# Mutations in a nanobody against a Kroppenstedtia eburnea PIN family toxin

The surface that the binder covers is a patchwork of helix, strand and loop, where acidic side chains lie among exposed aromatic rings. It belongs to the target, a putative PIN family toxin component of a toxin-antitoxin system from Kroppenstedtia eburnea. The binder is a 115-residue nanobody that meets this surface with its three CDR loops and part of its framework.

Target sequence: MSENQFRVLVDTSALISAMLFRGESRKFLETILEKHRLVLSTFIISETSRVVAKKFPDQLGFWDRQLSQMSFELVYTPEDFSQLDLPQIRDENDLPILASAVISQPDLIVTGDKDFKSPEIQEYFAIYTPGEFLRFFESEE

Starting binder sequence: QVQLQESGGGLVQPGGSLRLSCAASGSISDFIRVGWYRQPPGKQREWVATISRRGTIFYADSVKGRFAISRDNAKNTVYLQMNDLKPEDTAVYYCNAVARGYLSWGQGTQVTVSS

In silico complex, binder last:
């Protein structure tokens, strides 16, 4: 039997924070990489790389190297979501992340974005902040 | 913490049907989602189907049209009806349930499709 391994989707801002900044923001990602299965979509990879290139250009080489060394499940995010049954979300800029979750069906989503904590979205997905994720797994360990 | 137990696996011929059950030790009405996964011989565990609290259903492409997930809150049980079974459906089938603050897995039930 598997050791309670989860498939965990990590949103763009949480991924950038974990990979570029050390300490507590990194620890949740390390737990996922060590004990679980990280799920990323093509949108998440493209968007995080775009943000790093624009806002943290001196770290882009480091970013590319870290991403290439990580083990994760890759999911294709289509350009057209119209055939997907997506829950409502206030910020339409979050639709590609939501589509990534609907397509990949992760067990958990780690995000700091409060828009994902709406009742509508929580009917479909278990949503944790990085801090909540750590507390949950430290209790289990 | 709710415990899950799968049943209904067995040996079946290609084209046959089986119904798997995932019985919970407590109420399933608070589960955000219940999923079925399978682990084929020598391969990693893969997602098969999910049913949300609202009753929205998702299937992996490989089983769409052949498998049907459902839930019975009164019996605290989730089902996977498997029709038109193929040799590539041979696997140990697991259910999981996601609730706020924890995730639970069942022990698994073996499905073997062979002539």
């Amino acid at each position: 039997m598997s050791e309670n391994q989860f498939r965990v989707l990590v949103d763009t801002s949480a991924l950038i924070s974990a990979m570029l900044f050390r300490g507590e923001s990194r620890k949740f990602l390390e737990t996922i990489l060590e004990k679980h299965r990280l799920v990323l979509s093509t949108f998440i990879i493209s968007e995080t790389s775009r943000v790093v290139a624009k806002k943290f250009p001196d770290q882009l080489g480091f970013w590319d190297r870290q991403l290439s060394q990580m083990s994760f499940e890759l999911v294709y995010t289509p350009e057209d979501f119209s055939q997907l049954d997506l829950p409502q979300i206030r910020d339409e800029n979050d639709l590609p992340i939501l589509a990534s979750a609907v397509i990949s069906q992760p067990d958990l989503i780690v995000t700091g974005d409060k828009d994902f904590k709406s009742p509508e979205i929580q009917e479909y997905f278990a949503i944790y902040t990085p801090g909540e994720f750590l507390r949950f797994f430290e209790s289990e360990e | 913490q709710v415990q899950l137990q799968e049943s209904g696996g067995g040996l079946v011929q290609p084209g046959g049907s089986l119904r798997l059950s995932c019985a919970a030790s407590g109420s399933i009405s608070d589960f955000i989602r219940v999923g079925w996964y399978r682990q084929p011989p020598g391969k990693q565990r893969e997602w098969v189907a999910t049913i949300s609290r609202r009753g929205t259903i998702f299937y992996a492409d490989s089983v769409k049209g052949r498998f049907a997930i459902s839930r019975d809150n009164a019996k605290n049980t989730v089902y996977l009806q498997m029709n038109d079974l193929k040799p590539e459906d041979t696997a140990v089938y697991y259910c999981n349930a996601v609730a706020r603050g924890y995730l639970s897995w069942g022990q698994g039930t073996q499905v073997t499709v062979s002539s």

Residues are numbered sequentially along each chain, without an antibody numbering scheme. All structures and binding effects described here are computed predictions, not experimental findings. Each trial is compared with the parent sequence, meaning the best design up to that point.

## Trial 1: R100E

The binder carrying R100E is predicted to bind about as well as the parent sequence, which is retained. Arg100 in CDR3 sits near the like charge of target Lys117, whereas Glu100 only grazes target Tyr128. Reversing the charge brings no evident gain, which suggests that the repulsion costs little.

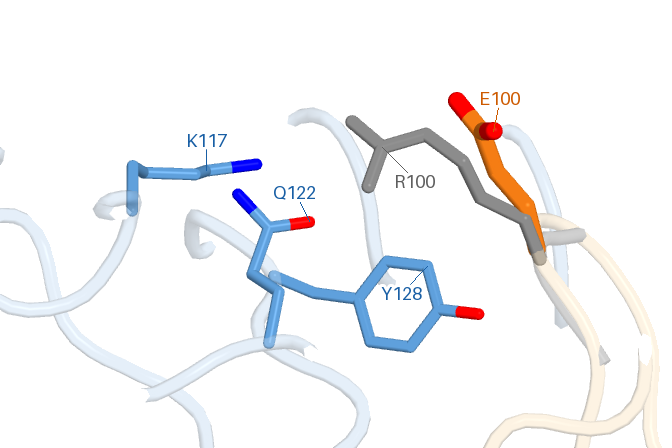
R100E with the old side chain in gray, the new one in orange, and target Lys117, Gln122 and Tyr128 in blue. The close-ups each come from a single predicted structure, whose polar contacts are dashed; the text counts only contacts that most of the models share.

## Trial 2: R33K+S52Q

In silico, R33K+S52Q should lower affinity, and the pair is dropped. Arg33 in CDR1 hydrogen bonds to target Gln105 and the Tyr124 backbone and rests against Phe125. Ser52 in CDR2 scarcely reaches target Glu123 and Tyr124. The variant cannot be placed reliably on the target, so its contacts are unknown, and either mutation could be responsible.

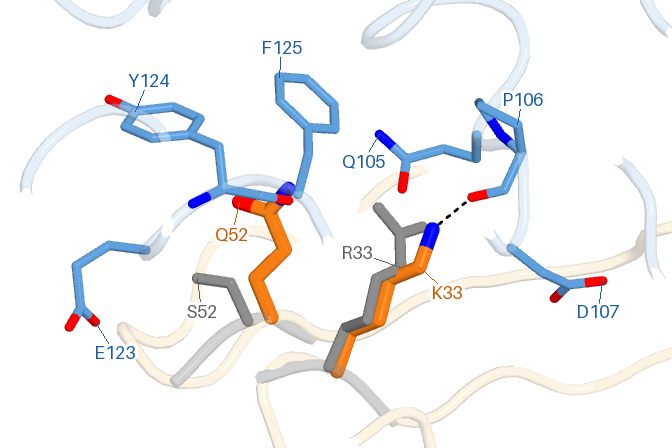
R33K+S52Q with target residues including Gln105, Glu123, Tyr124 and Phe125.

## Trial 3: R33L

Under R33L, predicted binding is far worse, and Arg33 stays. No dependable bound arrangement emerges. A leucine side chain cannot donate the hydrogen bonds that arginine makes to target Gln105 and the Tyr124 backbone, so this CDR1 position probably needs polar reach as well as bulk.

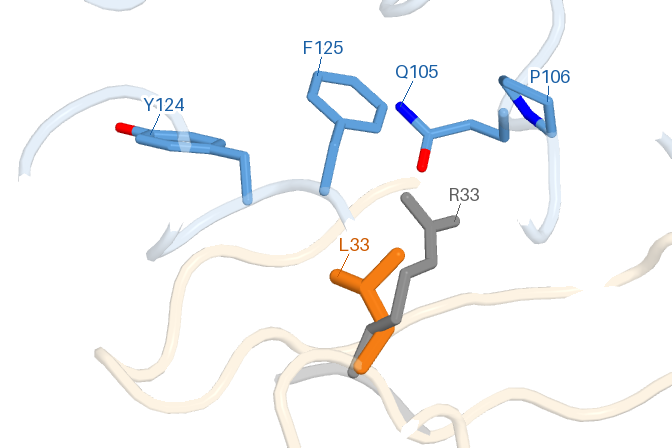
R33L laid onto the earlier design's pose, with target Gln105, Pro106, Tyr124 and Phe125.

## Trial 4: R53Y+G101P

With R53Y+G101P, the binder is expected to underperform the parent sequence, and neither mutation is kept. Arg53 in CDR2 forms a salt bridge with target Glu123, and the backbone of Gly101 in CDR3 hydrogen bonds to target Tyr128. Tyrosine removes the charge, while proline restricts the backbone and lacks an amide hydrogen. Either could matter, but the variant's placement is uncertain.

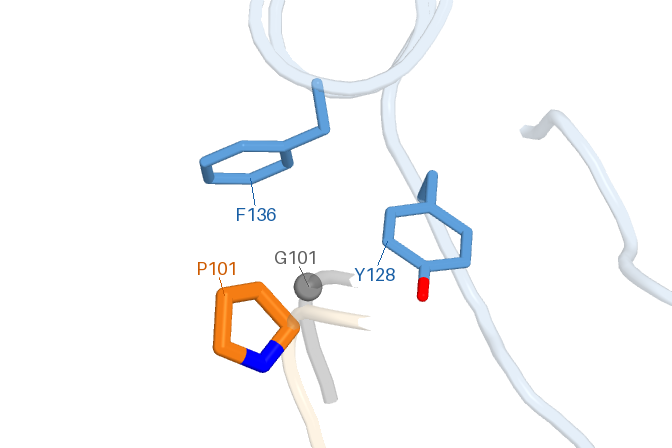
G101P with target Tyr128 and Phe136.

## Trial 5: I32V

By computation, I32V should leave affinity about the same, and the parent sequence stands. Ile32 in CDR1 lies against target Phe125 and Ala126. Valine, one carbon smaller, keeps only the Phe125 contact, so the additional packing appears to contribute little here.

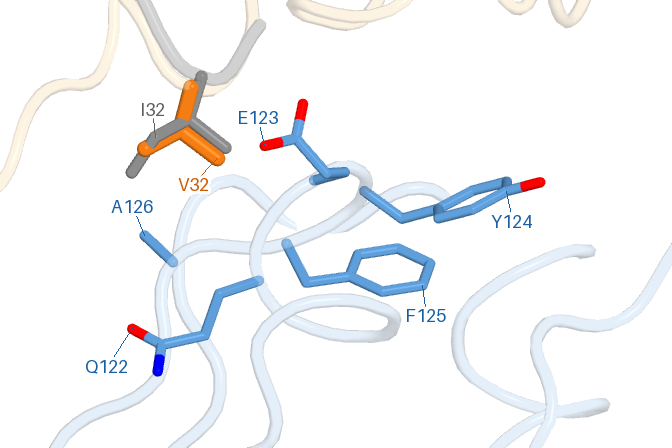
I32V with the target segment from Gln122 to Ala126.

## Trial 6: R100K+L103S

Under R100K+L103S, modelled binding is much weaker, and both CDR3 mutations are discarded. Lysine preserves the positive charge that lies near target Lys117. Serine removes the hydrophobic side chain with which Leu103 covers target Phe6 and Asp107. That loss is a plausible cause, but the mutations are not separated and the new contacts cannot be assigned.

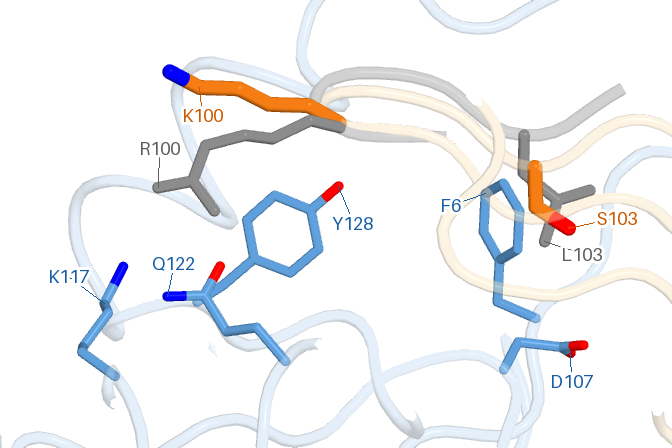
R100K+L103S with target residues including Phe6, Asp107 and Lys117.

## Trial 7: R54M

The R54M binder is predicted to bind less well than the parent sequence and is set aside. Arg54 in CDR2 only brushes target Glu123, and the variant has no trustworthy bound structure, so direct contacts explain little. A positive charge may help near this acidic part of the target.

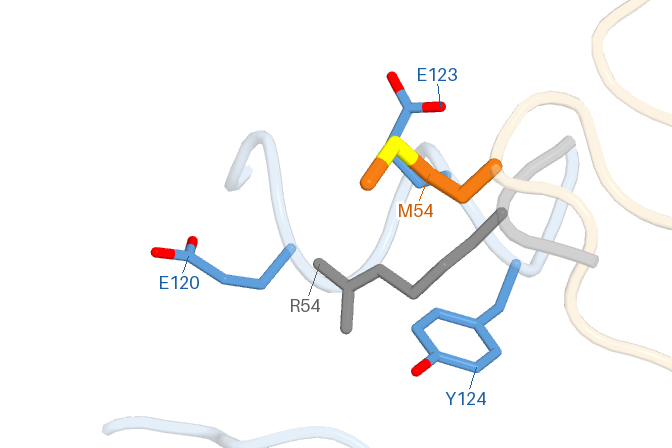
R54M with target Glu120, Glu123 and Tyr124.

## Trial 8: R53H

In silico, R53H should lower affinity sharply, and Arg53 remains. Histidine is shorter than arginine and mostly uncharged at neutral pH, making it a poor replacement in the salt bridge to target Glu123. This explanation is an inference, since the variant's position on the target is unresolved.

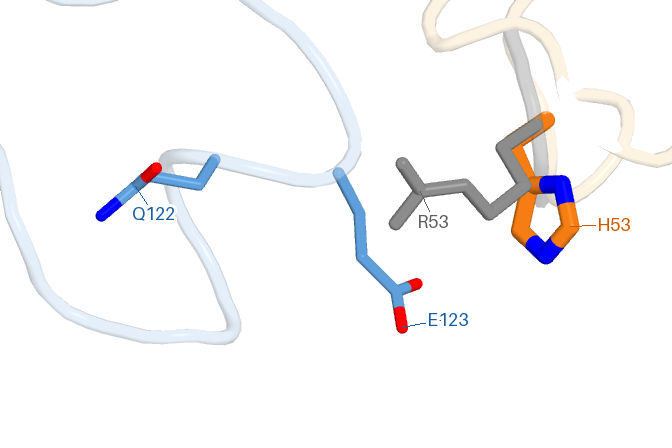
R53H with target Gln122 and Glu123.

## Trial 9: S52V

Under S52V, predicted binding is far better, and the variant becomes the parent sequence. Ser52 makes only glancing contact with target Glu123 and Tyr124, whereas Val52 packs against Tyr124. Binder Arg33 now packs against that tyrosine too, and binder Arg100 gains a hydrogen bond to the backbone of target Ile127. A compact hydrophobic side chain likely fills space beside the aromatic ring and helps seat the neighbouring loops.

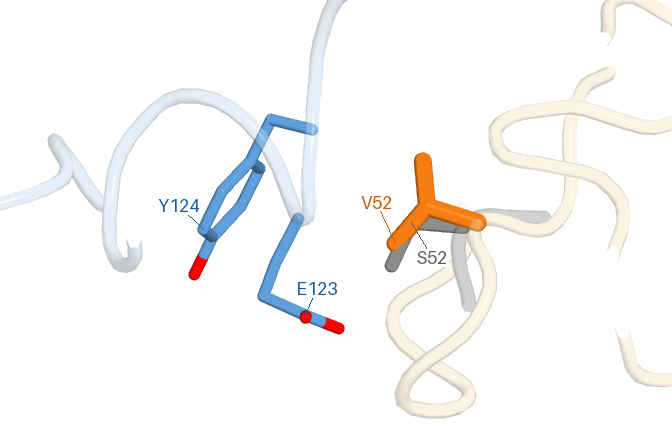
S52V with target Glu123 and Tyr124.

## Trial 10: F58N

Carrying F58N, the binder falls far short of the parent sequence in computed binding, so Phe58 is retained. This CDR2 residue lies across target Val102, Gln105 and Tyr124. The variant yields no reliable complex, but a small polar amide is unlikely to replace the broad nonpolar face of the ring.

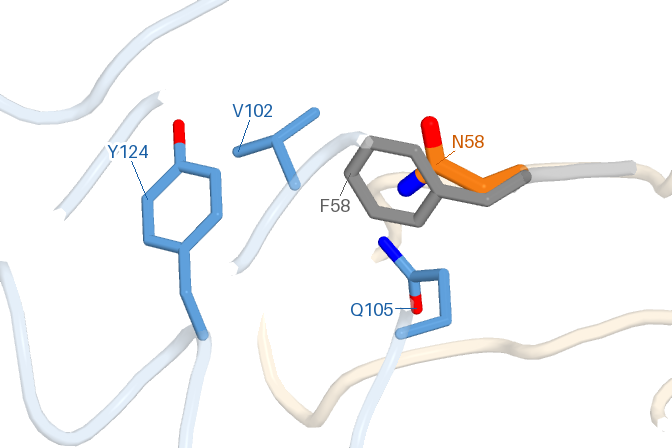
F58N with target Val102, Gln105 and Tyr124.

## Trial 11: F58I

As modelled, F58I should greatly reduce affinity, and it is not adopted. Where Ile58 would sit is unclear. Because isoleucine is also hydrophobic, the result suggests that the site formed by target Val102, Gln105 and Tyr124 depends on the size or flat shape of phenylalanine.

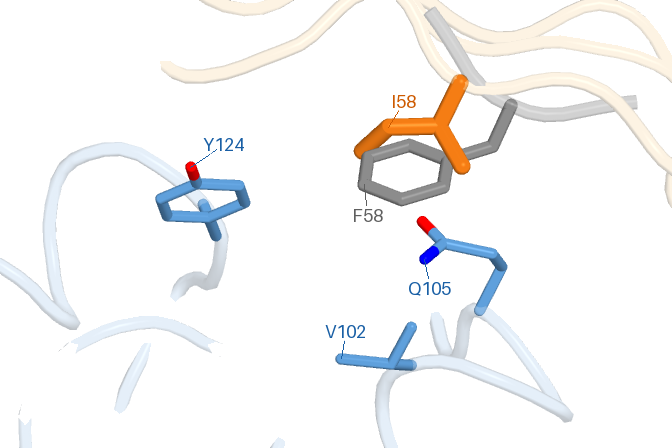
F58I with target Val102, Gln105 and Tyr124.

## Trial 12: F58N+V98I

Under F58N+V98I, expected binding is far worse, and the pair is rejected. Asparagine again removes the Phe58 ring, while isoleucine enlarges Val98, a CDR3 residue resting on target Asp107. The resulting contacts are undetermined. F58N alone gives a large predicted loss, so little can be concluded about V98I except that it offers no rescue.

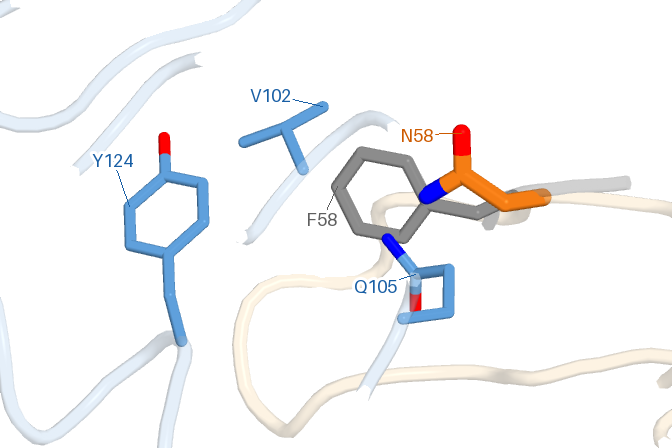
The F58N mutation of this pair, with target Val102, Gln105 and Tyr124.

## Trial 13: R54K

The binder carrying R54K is predicted to outperform the parent sequence, and the mutation is carried forward with S52V. In the Val52 background, Arg54 leans on target Glu123. Lys54 keeps that contact, reaches target Tyr124 and forms a salt bridge with target Glu120. Binder Leu103 also gains contact with target Phe137. Lysine preserves the charge that methionine removes, and its smaller end group may fit this acidic patch more easily.

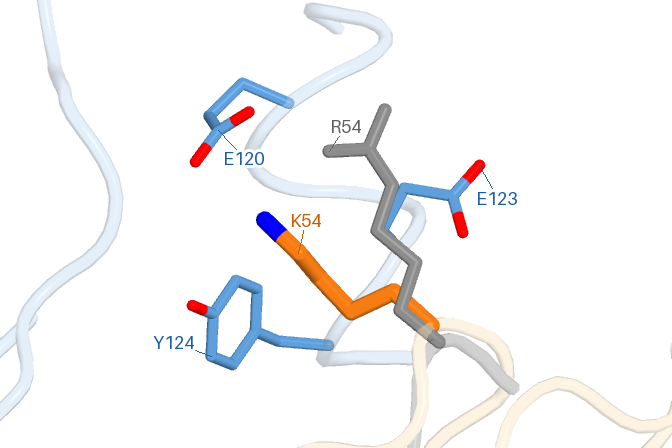
R54K with target Glu120, Glu123 and Tyr124.

## Trial 14: T56R

In silico, T56R should weaken binding, and the parent sequence is unchanged. Thr56 in CDR2 packs against target Tyr124. Arg56 instead hydrogen bonds to that residue and forms a salt bridge with target Asp85. However, binder Lys54 loses its contacts with target Glu120 and Tyr124, and binder Leu103 loses target Phe137. These losses may outweigh the new polar contacts.

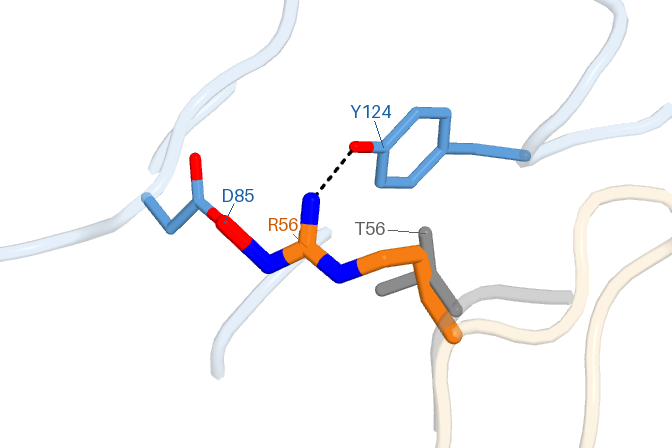
T56R with target Asp85 and Tyr124.

## Trial 15: N96Y+Y102V

Under N96Y+Y102V, predicted binding is essentially unaffected, and neither CDR3 mutation is kept. Asn96 hydrogen bonds to target Asp107, which Tyr96 only skims. Tyr102 lightly contacts target Tyr128 and Phe137, and Val102 just reaches Tyr128. Binder Ile32 and Tyr37 gain packing against target Tyr124 and Asp107, respectively, while the salt bridge from Lys54 to target Glu120 disappears. The gains and losses may cancel.

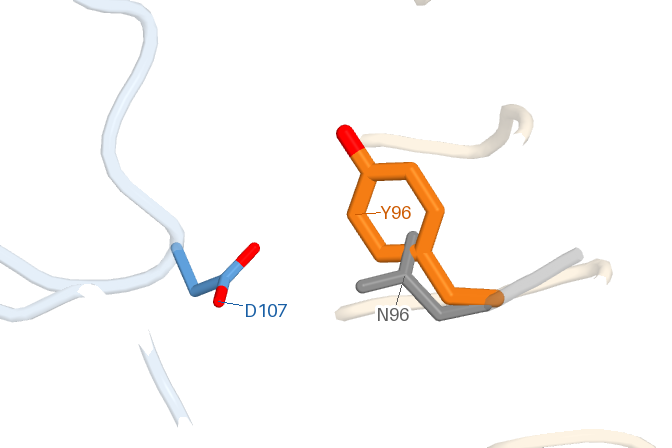
N96Y with target Asp107.

## Trial 16: T56R+G101E

With T56R+G101E, the binder is predicted to bind better than the parent sequence and replaces it. Arg56 keeps threonine's packing against target Tyr124, adds a hydrogen bond to it and forms a salt bridge with target Asp85. Glu101 lies against target Phe136, and the backbone hydrogen bond to target Tyr128 passes from Gly101 to Arg100. Binder Ile32 loses target Phe125, and binder Arg53 and Lys54 lose their respective salt bridges to target Glu123 and Glu120.

T56R alone is unfavorable in the same parent sequence, so G101E makes the difference when Arg56 is present. Its packing may help settle CDR3, although its effect without Arg56 is untested.

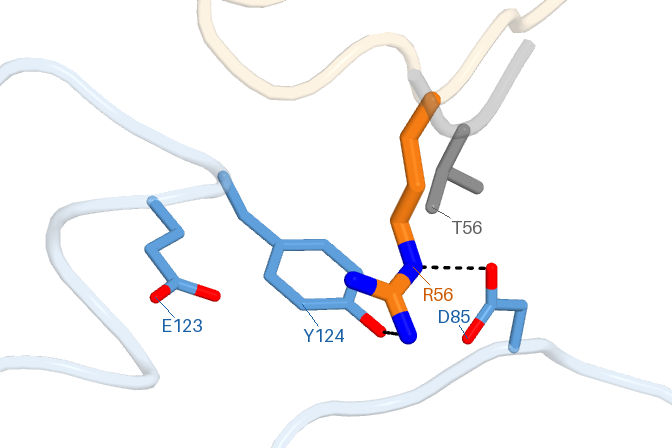
The T56R mutation of this pair, with target Asp85, Glu123 and Tyr124.

## Trial 17: R56I+L103R

By computation, R56I+L103R should lower affinity greatly, and the pair is dropped. Ile56 still packs against target Tyr124 but gives up the hydrogen bond to it and the salt bridge to target Asp85. Arg103 keeps leucine's contact with target Phe6, leaves Asp107, and reaches Phe137 and the Phe136 backbone. Contacts recovered elsewhere, including the salt bridge from Arg53 to target Glu123, evidently do not compensate. The share of each mutation is unknown.

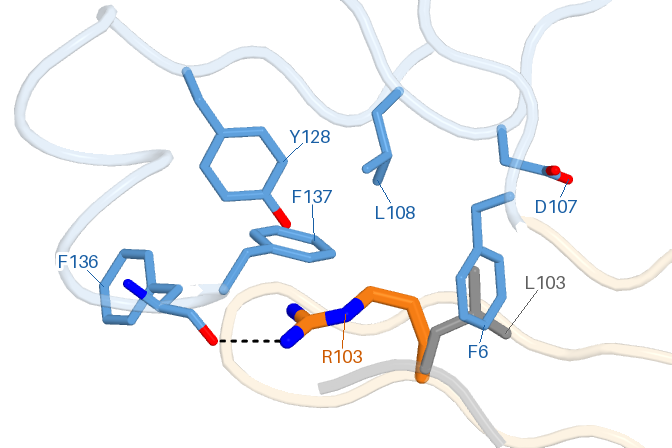
L103R with target residues including Phe6, Asp107, Phe136 and Phe137.

## Trial 18: E101L+L103N

Under E101L+L103N, modelled binding is far worse, and the parent sequence is retained. Leu101 preserves the contact with target Phe136, while Asn103 keeps target Phe6 but loses Asp107. Binder Tyr37 and Asn96 lose their hydrogen bonds to target Asp107, with Tyr37 turning to the target Gln105 backbone. The backbone hydrogen bond from binder Arg45 to target Arg37 also disappears. Disruption around target Asp107 may explain the result, though neither mutation is isolated.

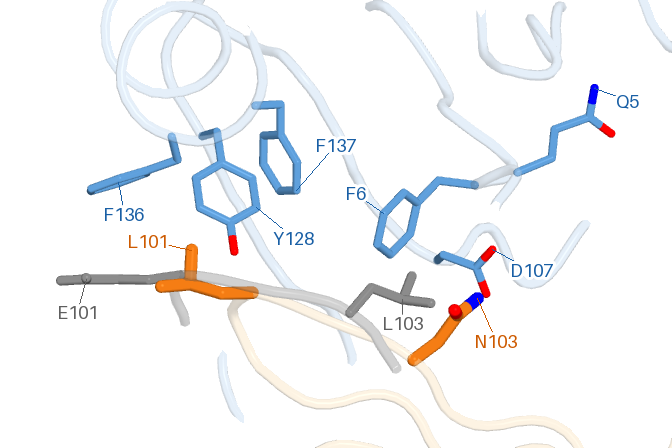
E101L+L103N with target residues including Phe6, Asp107, Tyr128 and Phe136.

## The design carrying S52V+R54K+T56R+G101E

The best design overall comes from trial 16 and carries S52V+R54K+T56R+G101E. It is predicted to bind far better than the starting nanobody, and its interface is modelled with confidence.

Final binder sequence: QVQLQESGGGLVQPGGSLRLSCAASGSISDFIRVGWYRQPPGKQREWVATIVRKGRIFYADSVKGRFAISRDNAKNTVYLQMNDLKPEDTAVYYCNAVAREYLSWGQGTQVTVSS

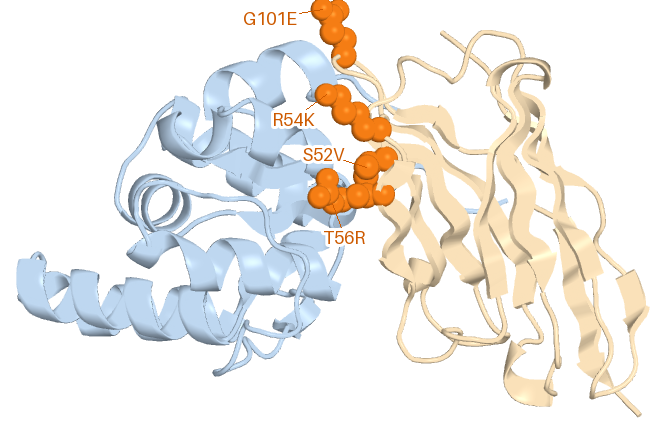
The whole final complex, with the target in pale blue, the binder in pale orange and the side chains that differ from the start as orange spheres.

## What this target wants from a binder

The predictions favor a binder that surrounds target Tyr124. This calls for a compact hydrophobic valine at binder position 52, an aromatic ring at 58, and an arginine at 33 that hydrogen bonds to target Gln105 and the nearby backbone. They also favor positive charge in CDR2: Arg53, Lys54 and, when accompanied by Glu101, Arg56. Individual salt bridges are a less reliable guide, since in the final design Lys54 pairs with target Glu123 and Arg53 no longer does.

Elsewhere, the favored design sets Glu101 against target Phe136 and Leu103 against target Phe6 and Asp107, with binder Tyr37 and Asn96 hydrogen bonding to that aspartate. I32V, R100E and N96Y+Y102V are tolerated without predicted gain.

The predictions argue against leucine at binder position 33, histidine at 53, methionine at 54, and asparagine or isoleucine at 58. Polar or charged replacements for Leu103 also look best avoided, although each is tested only alongside another mutation.